Substitutions in a minibinder against a Coprobacillus cateniformis SIS domain protein

The target is a SIS domain-containing protein from Coprobacillus cateniformis.

Target sequence: MENKMWTYIDEQKDVLTNILNQEEKILSSLPDAFINKKEIIITASGSSLNAAMLVKTMLEKEIGCLIQVETPFQLRYYSPLLHLPHKHKLLIVLSQTGKSIGTLECLQIAKNNYIPTIAITADNKSPIAIQADTHINMPCGKEPVGPKTKGFTATVLTLHLMIMKLFQLSSQSIIKEYHQSINELPQNIQHAKKWCEEHNEWESKSNEYCWIWNQLSNCT

Starting binder: DETLEEVIELARQFAKSYDIDEEYLQEIVQLLKEQSEKMPSKNSLALYLIMAIPMTIAEFIKEFREKN

Computed backbone of the complex, before any changes:
């Protein structure tokens, strides 16, 4: 089997650069009316939920208390967030495939309670993209095998740019820092590859672990 | 410094959410620390983006191990 891990890791620079260069186009569908939504509810599963938590952490000092990150299960069954209408609420759903059933149910609850919805997906024909009030497309491609890597970082960048735009926090200095950080990814990836080759002592804990590291390293 | 500690704490939370073993988590944390020392730029955005690399490595190892 072809090793997809390093392929996805290596593709991050081009994916993230493309999103950053297309920020205006990607975010062009955001209604001006959303700029003053002050209660941001974000839902997703798996790595997309972790991407939301990361963005909330990045923005903690400025607006962290205005961002609530919850699982679809919590929003459907336990949290009042989607079940009480309020004019300042906005639901953001994150799904790279756009097919998560839990997030589709959250969209329906939000619509029934007059809460506007944004979907961030990598598939503009997916059910989530079609059903949300606004769709933001991430041009990150597909990751059909293994954990999400470029989809995770694409979600982080797209969500971060969008929330900064909604709260009028965008700046050229942040954009420059992103360009610099993205351009340094190949160096950081090479460091991680070398680290994997040098830290083969997992063999002392399991022959299986050593075999796994050798398989991952040899397919790059 | 303060951003690195935030990233390490997030890595611990993500490791828990992915059901990654503590042994792998210690390796992830060590790699993050080494990367943060060697980063050309010292801005916090770089560190947040870099954490995806060791997390992906750990997730692939876990999936490979579970299938074999």
């Amino acid at each position: 089997m072809e090793n997809k891990m390093w392929t996805y890791i290596d593709e991050q620079k081009d994916v993230l650069t493309n999103i950053l260069n297309q920020e205006e186009k990607i975010l062009s569908s955001l209604p001006d009316a959303f700029i003053n939504k002050k209660e941001i509810i974000i839902t997703a599963s798996g790595s997309s939920l972790n991407a939301a938590m990361l963005v909330k952490t990045m923005l903690e000092k400025e607006i962290g208390c205005l961002i609530q990150v919850e699982t679809p299960f919590q929003l459907r069954y336990y949290s009042p967030l989607l079940h009480l209408p309020h004019k300042h609420k906005l639901l953001i759903v994150l799904s790279q495939t756009g097919k998560s059933i839990g997030t589709l149910e959250c969209l329906q609850i939000a619509k029934n309670n007059y809460i506007p919805t944004i979907a961030i997906t990598a598939d503009n024909k997916s059910p989530i993209a079609i059903q949300a009030d606004t769709h933001i497309n991430m041009p990150c491609g597909k990751e059909p095998v293994g954990p999400k890597t470029k989809g995770f970082t694409a979600t982080v960048l797209t969500l971060h740019l969008m929330i900064m735009k909604l709260f009028q926090l965008s700046s050229q200095s942040i954009i420059k820092e992103y360009h610099q950080s993205i351009n340094e990814l190949p160096q950081n990836i090479q460091h991680a590859k070398k680290w994997c080759e040098e830290h083969n002592e997992w063999e002392s804990k399991s022959n299986e672990y050593c075999w796994i590291w050798n398989q991952l390293s040899n397919c790059t | 410094d303060e951003t690195l500690e935030e990233v390490i704490e997030l890595a611990r939370q993500f490791a828990k959410s992915y059901d990654i073993d503590e042994e792998y988590l210690q390796e992830i944390v060590q790699l993050l620390k080494e990367q943060s020392e060697k980063m050309p730029s010292k801005n916090s955005l770089a560190l947040y983006l870099i954490m995806a690399i060791p997390m992906t490595i750990a997730e692939f190892i876990k999936e490979f191990r579970e299938k074999n």

Every structure and every verdict on binding here comes from computation, not measurement.

1. Leu10Val with Glu63Gln gives a much poorer predicted binder than the starting design, which remains the current lead. Leu10, in the binder's first helix, lies against target Leu54 and Thr57, whereas the shorter valine reaches only Thr57. Position 63, in the third helix, gives up just a glancing contact with target Gly146 and Pro147. The lost hydrophobic contact with Leu54 seems the likelier cause.

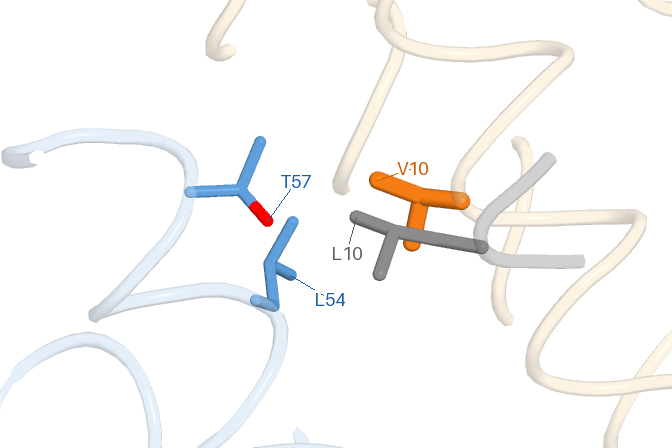
Leu10Val beside target Leu54 and Thr57, with the old side chain gray, the new one orange and target residues blue. Each close-up shows one of several predicted models, with close polar atoms joined by dashes; the text goes by what most predictions agree on, which may be fewer bonds.

2. The Phe14Tyr, Leu45Ile mutant ranks lower than the current lead. Tyrosine still rests on target Asn50, and isoleucine, early in the third helix, keeps target Glu177 and Tyr178. Elsewhere a few contacts come and go, with binder Met51 leaving target Leu54, but nothing clearly explains the drop.

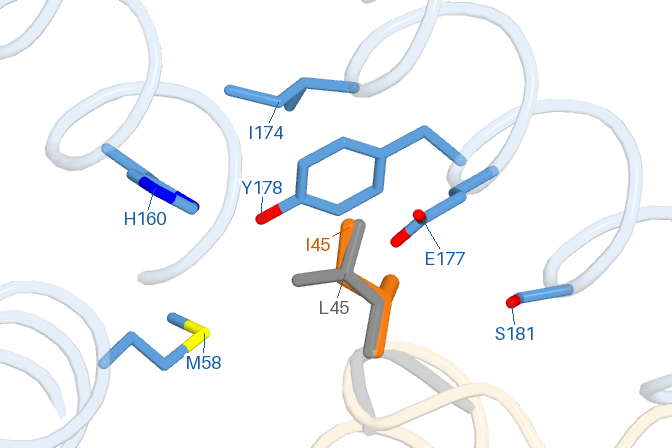
Leu45Ile near target Glu177, Tyr178 and Ser181.

3. With Leu31Met and Leu49Val, the design is expected to be a much weaker binder. In the current lead, Leu31 in the second helix covers target Ala192 and Trp195, and Leu49 in the third meets target Tyr178. Methionine is more flexible than leucine and valine is shorter, so either could loosen the fit. The mutant cannot be placed reliably on the target, leaving no new contacts to inspect.

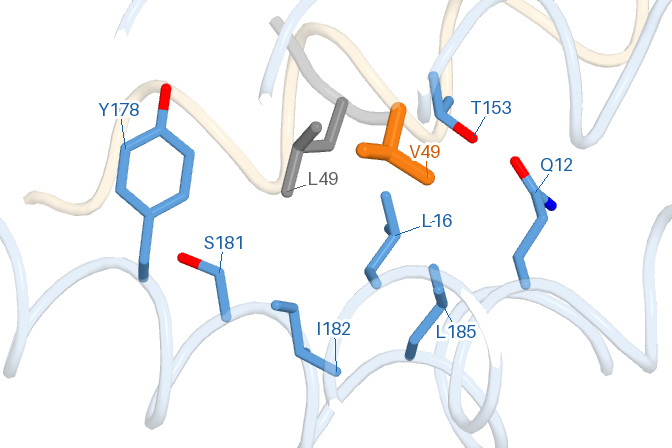
Leu49Val with target Tyr178, Ile182 and Leu185.

4. Glu34Thr, Ala52Glu and Phe64Ala together make a poorer predicted binder. Binder Ala52 touches target Phe152, and glutamate extends this to Thr149 and Thr153 while hydrogen bonding to Gln12. Ala64 loses the phenylalanine's contact with target Ile212, and Thr34 drops only marginal contacts. Partly burying a charge may cost more than the new hydrogen bond repays, though the missing ring could also matter.

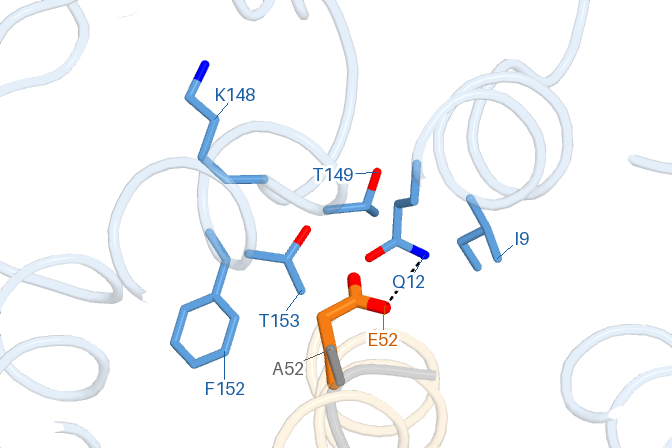
Ala52Glu among target Gln12, Thr149, Phe152 and Thr153.

5. Combining Glu6Lys, Phe14His and Leu49Ala sends the design far lower in rank, and no dependable complex emerges. Binder Glu6 only grazes target Thr57, so it has little contact to lose. Histidine puts a more polar ring where Phe14 meets target Asn50, and alanine removes most of the side chain that reaches target Tyr178. Those two are the more plausible causes.

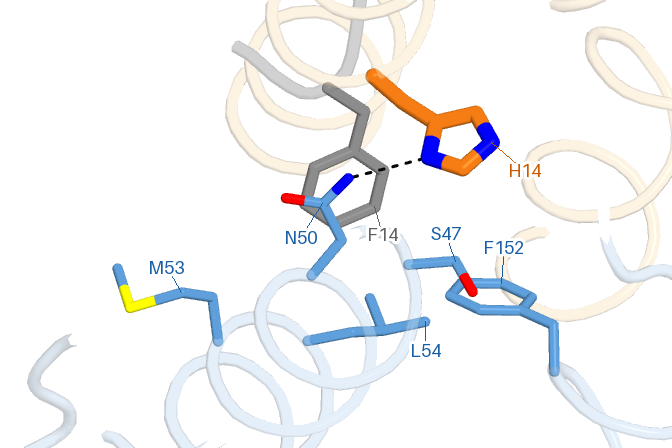
Phe14His near target Asn50, Leu54 and Phe152.

6. The mutant carrying Asp21Pro, Leu49Ile and Glu63Arg is expected to be a weaker binder. Yet each new residue adds contact: Pro21, in the binder's first loop, settles on target Tyr209, Ile49 adds target Leu185 to Tyr178, and Arg63 lies against target Gly146 and Pro147. Meanwhile binder Ile57 loses target Met5 and Cys196, so the third helix may sit less well overall.

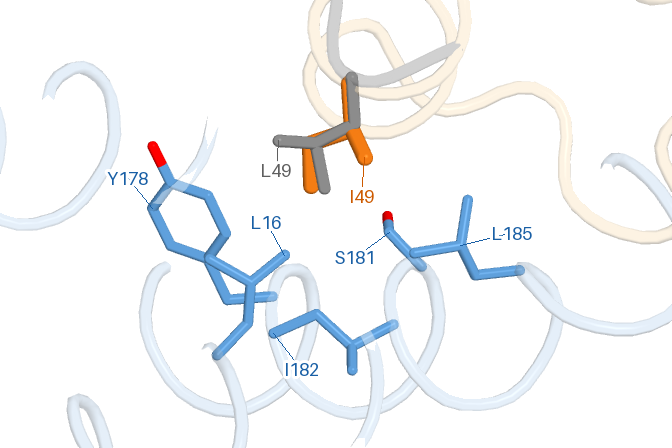
Leu49Ile beside target Tyr178 and Leu185.

7. Leu10Ala plus Arg65Leu ranks far lower. Alanine reaches neither target Leu54 nor Thr57. Near the binder's C-terminus, leucine still touches target Glu208 and Ile212, but loses Tyr209 and the arginine's salt bridge to Glu208. Either substitution could hurt, though this is the second large drop involving a shorter side chain at position 10.

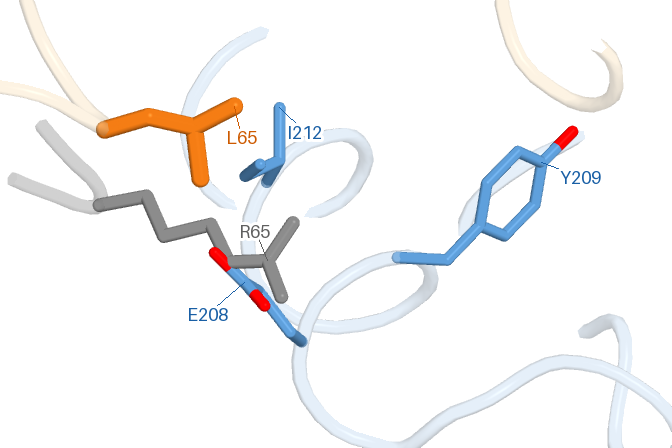
Arg65Leu with target Glu208, Tyr209 and Ile212.

8. A much poorer predicted binder results from Glu6Tyr and Thr56Ser. Thr56, midway along the binder's third helix, sits against target Ile9 and Thr149 and hydrogen bonds to the latter. Serine keeps the hydroxyl but lacks the methyl group, while tyrosine adds bulk near target Thr57. The methyl may be important, but the mutant's position is too uncertain to tell.

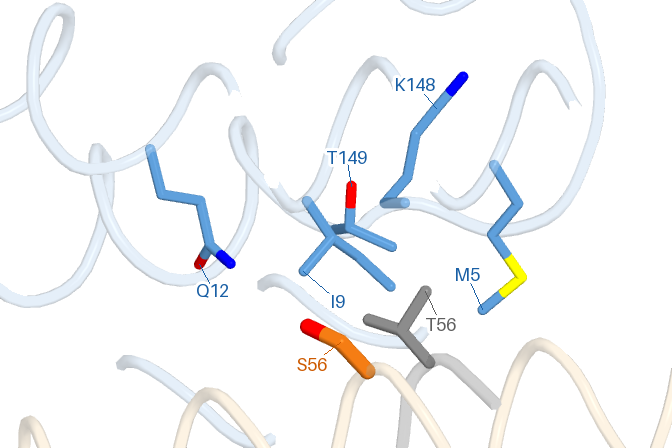
Thr56Ser near target Ile9 and Thr149.

9. Tyr18Thr with Arg65Asn ranks about level with the current lead and is not carried forward. Thr18, in the first helix, gives up the tyrosine's contact with target Ser47 and its hydrogen bond to Asn50. Asn65 loses the salt bridge to target Glu208 and merely brushes Lys205. Both sets of contacts appear dispensable, which points toward Leu10Ala as the problem in mutant 7.

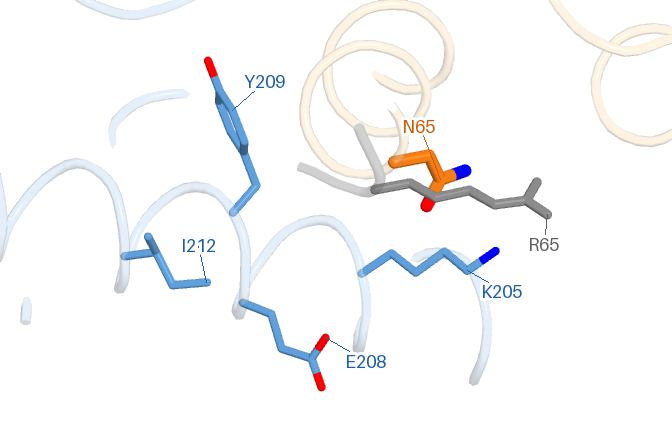
Arg65Asn near target Lys205, Glu208, Tyr209 and Ile212.

10. Leu10Asn, Tyr24Leu and Pro40Lys yield a design expected to be a far weaker binder, with no trustworthy binding arrangement. Asparagine puts a polar amide where leucine meets target Leu54. Position 24, in the second helix, loses the ring that lies on target Trp202 and Tyr209, and lysine replaces a rigid loop proline beside target Glu184. Leu10Asn fits the earlier pattern, although the three effects cannot be separated.

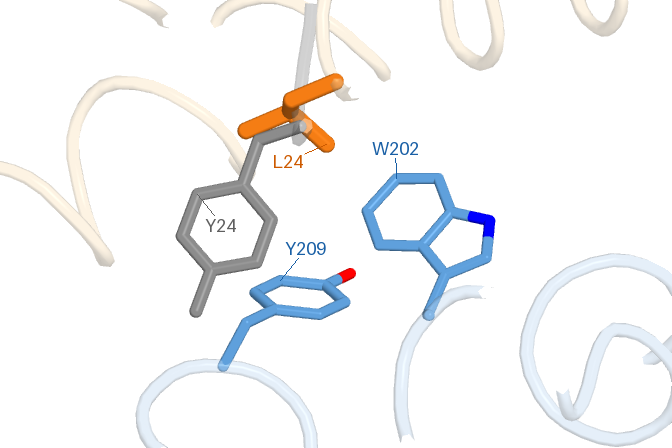
Tyr24Leu beside target Trp202 and Tyr209.

11. Introducing Phe14Trp, Glu27Lys and Leu49Phe makes a poorer predicted binder. Trp14 adds target Phe152 to its Asn50 contact, and Phe49 trades target Tyr178 for Leu16, Thr153 and Leu185. Lys27, in the second helix, stays on target Trp195 but loses the glutamate's hydrogen bond to Trp202. Binder Met51, Thr56 and Ile57 each lose a contact too, so the larger rings may be displacing the third helix.

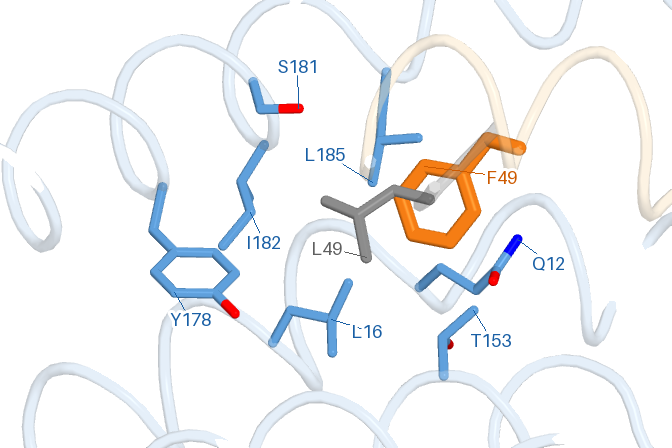
Leu49Phe among target Leu16, Thr153, Tyr178 and Leu185.

12. The pair Ile53Leu and Glu59Gln ranks lower. In the binder's third helix, Ile53 rests on target Asn188 and Ile189. Leucine keeps Ile189 and swaps Asn188 for Trp6, Ile9 and Ala192, while Gln59 retains the glutamate's contact with target Pro147. Binder Ile57 again leaves target Cys196, but the contacts give no clear reason for the decline.

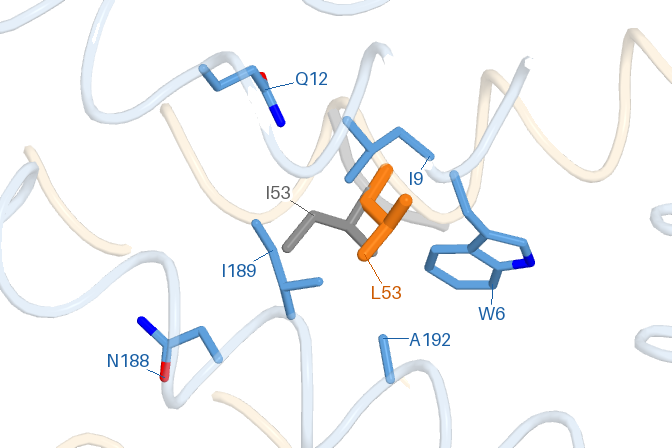
Ile53Leu with target Trp6, Ile9, Asn188, Ile189 and Ala192.

13. Tyr18His together with Ala52Ile is expected to be a much weaker binder, and the model finds no convincing placement. Mutant 9 suggests that the tyrosine at 18 can be spared, so suspicion falls on position 52. A branched isoleucine may not fit where alanine already touches target Phe152.

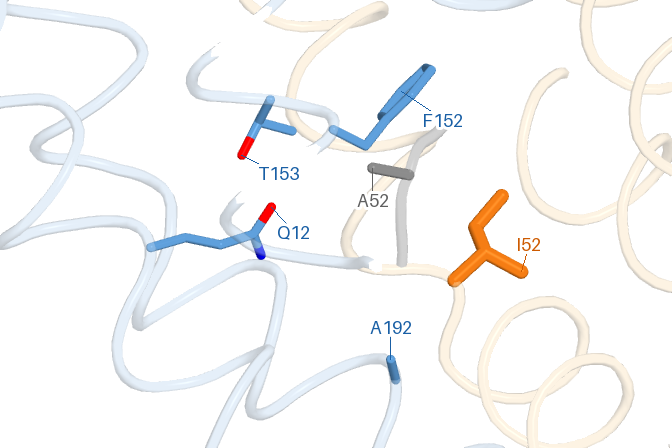
Ala52Ile, overlaid on the earlier design's pose, near target Gln12, Phe152 and Thr153.

14. Thr56Gln, Phe60Met and Phe64Ile, all in the third helix, produce a poorer predicted binder. Gln56 keeps target Ile9 and Thr149 and hydrogen bonds to Gln12 and the Thr149 backbone. Met60 keeps target Met5 but exchanges Tyr8, Gly146 and Pro147 for Ile9 and Leu216, and Ile64 adds target Trp211 to Ile212. Further back, binder Leu45 loses target Glu177 and Leu49 loses Tyr178, so a small shift of the helix may outweigh the gains.

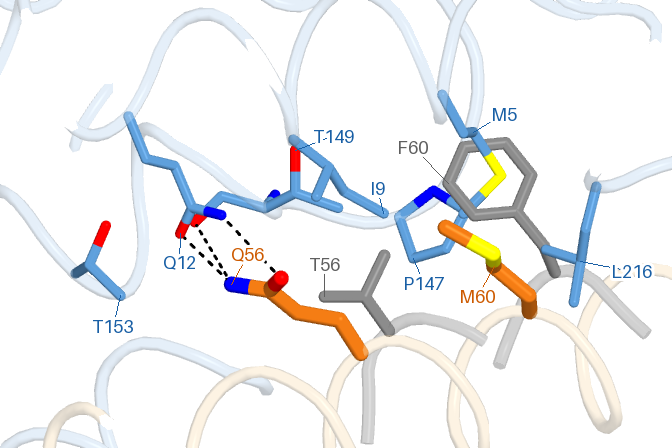
Phe60Met and Thr56Gln with target Met5, Ile9, Gln12, Thr149 and Leu216.

15. The triple mutant Tyr24Gln, Pro40Tyr, Ile57Trp ranks far lower and has no reliable docked structure. Binder Ile57 nestles among target Met5, Trp6 and Cys196, where tryptophan is probably too large. Removing the loop proline or making position 24 more polar could also contribute.

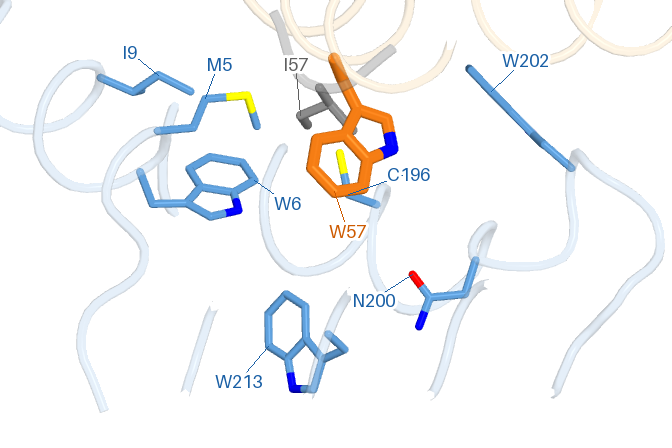
Ile57Trp near target Met5, Trp6 and Cys196.

16. Tyr24Leu with Leu45Ile gives a much better predicted binder, and both substitutions pass into the new current lead. Leu24 leaves target Trp202 and Tyr209 without finding another partner, and Ile45 keeps target Tyr178 but not Glu177. The gains are elsewhere: binder Glu2 forms a salt bridge with target Lys61, and binder Glu6 and Tyr48 settle on target Thr57. The binder may be seating itself better, though the contacts hardly explain so large a gain. Each substitution appeared earlier in a lower-ranked mutant, and neither is tested alone.

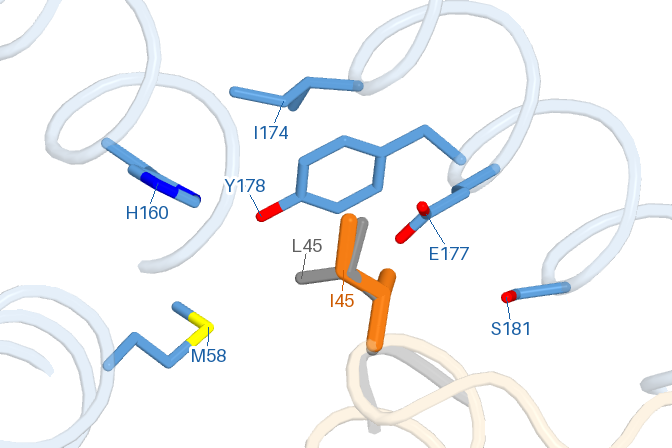
Leu45Ile beside target Glu177, Tyr178 and Ser181.

17. Adding Glu6Lys, Ala46Gly and Phe60Met ranks higher still, making this the current lead. Lys6 stays on target Thr57. Gly46 loses the alanine's side-chain contact with target Ser181 but keeps the backbone hydrogen bond. Met60 touches target Met5 and Pro147, where the previous lead's phenylalanine reaches only Met5. Binder Phe14 also gains target Phe152, Asn43 hydrogen bonds to target Gln180, and Ile45 regains target Glu177. Glycine may allow a closer approach, but the credit belongs to the set.

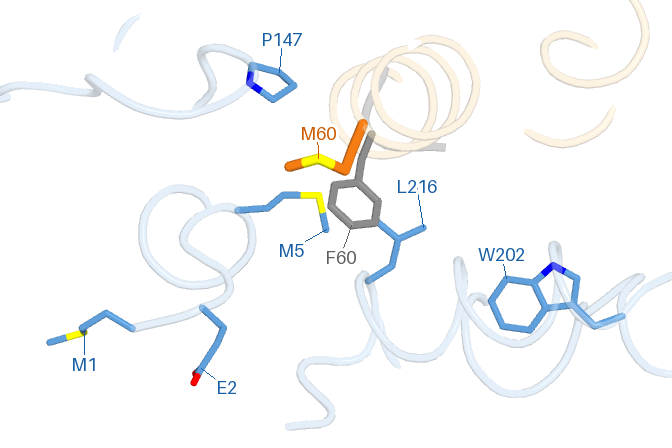
Phe60Met with target Met5, Pro147 and Leu216.

18. With Leu31Phe and Phe64Met, the design is expected to be a much weaker binder than the current lead, so neither is kept. Phe31 adds target Ala192 to the leucine's Trp195 contact, and Met64 moves off target Ile212 to Glu208 and Tyr209. Binder Gln35 loses its hydrogen bond to the target Asn188 backbone, and binder Phe14 slips off target Phe152. The ring at 31 may wedge the second helix outward, though losing Ile212 could matter too.

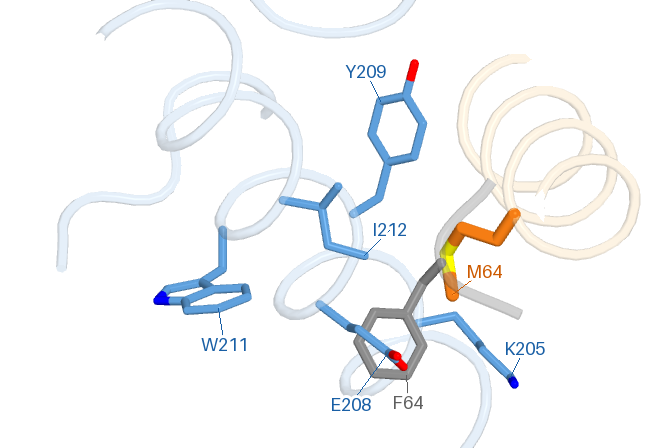
Phe64Met near target Glu208, Tyr209 and Ile212.

The best design is mutant 17, a much better predicted binder than the start, with a confidently modelled interface. It carries Glu6Lys, Tyr24Leu, Leu45Ile, Ala46Gly and Phe60Met.

Final binder: DETLEKVIELARQFAKSYDIDEELLQEIVQLLKEQSEKMPSKNSIGLYLIMAIPMTIAEMIKEFREKN

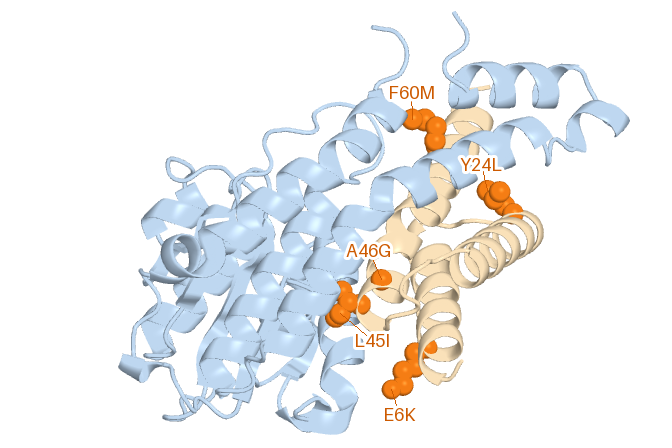
The final complex, with the target pale blue, the binder pale orange and side chains that differ from the start as orange spheres.

The predictions favor a closely fitting, largely hydrophobic third helix, although every position was changed alongside others, so these preferences are inferred. They keep binder Leu49 at target Thr153 and Tyr178, a small Ala52 against Phe152, Ile53 at Ile9 and Ile189, Thr56 hydrogen bonded to Thr149, Ile57 among Met5, Trp6 and Cys196, and Phe64 on Ile212. The other helices contribute Leu10 on target Leu54 and Thr57, Phe14 on Asn50 and Phe152, and Leu31 on Trp195. Binder Gln35, Ser41, Asn43 and the backbone at 46 supply hydrogen bonds along the target helix from Gln180 to Asn188.

The predictions also favor leucine at binder position 24 paired with isoleucine at 45, followed by lysine at 6, glycine at 46 and methionine at 60 as a group. The contacts of binder Tyr18 and Arg65 look optional. They disfavor shorter or polar residues at 10, bulk or charge at 52, large rings at 31, 49 and 57, and probably replacing Pro40. Extra contacts alone are a poor guide: several mutants gain them at the substituted site, lose others elsewhere and rank lower.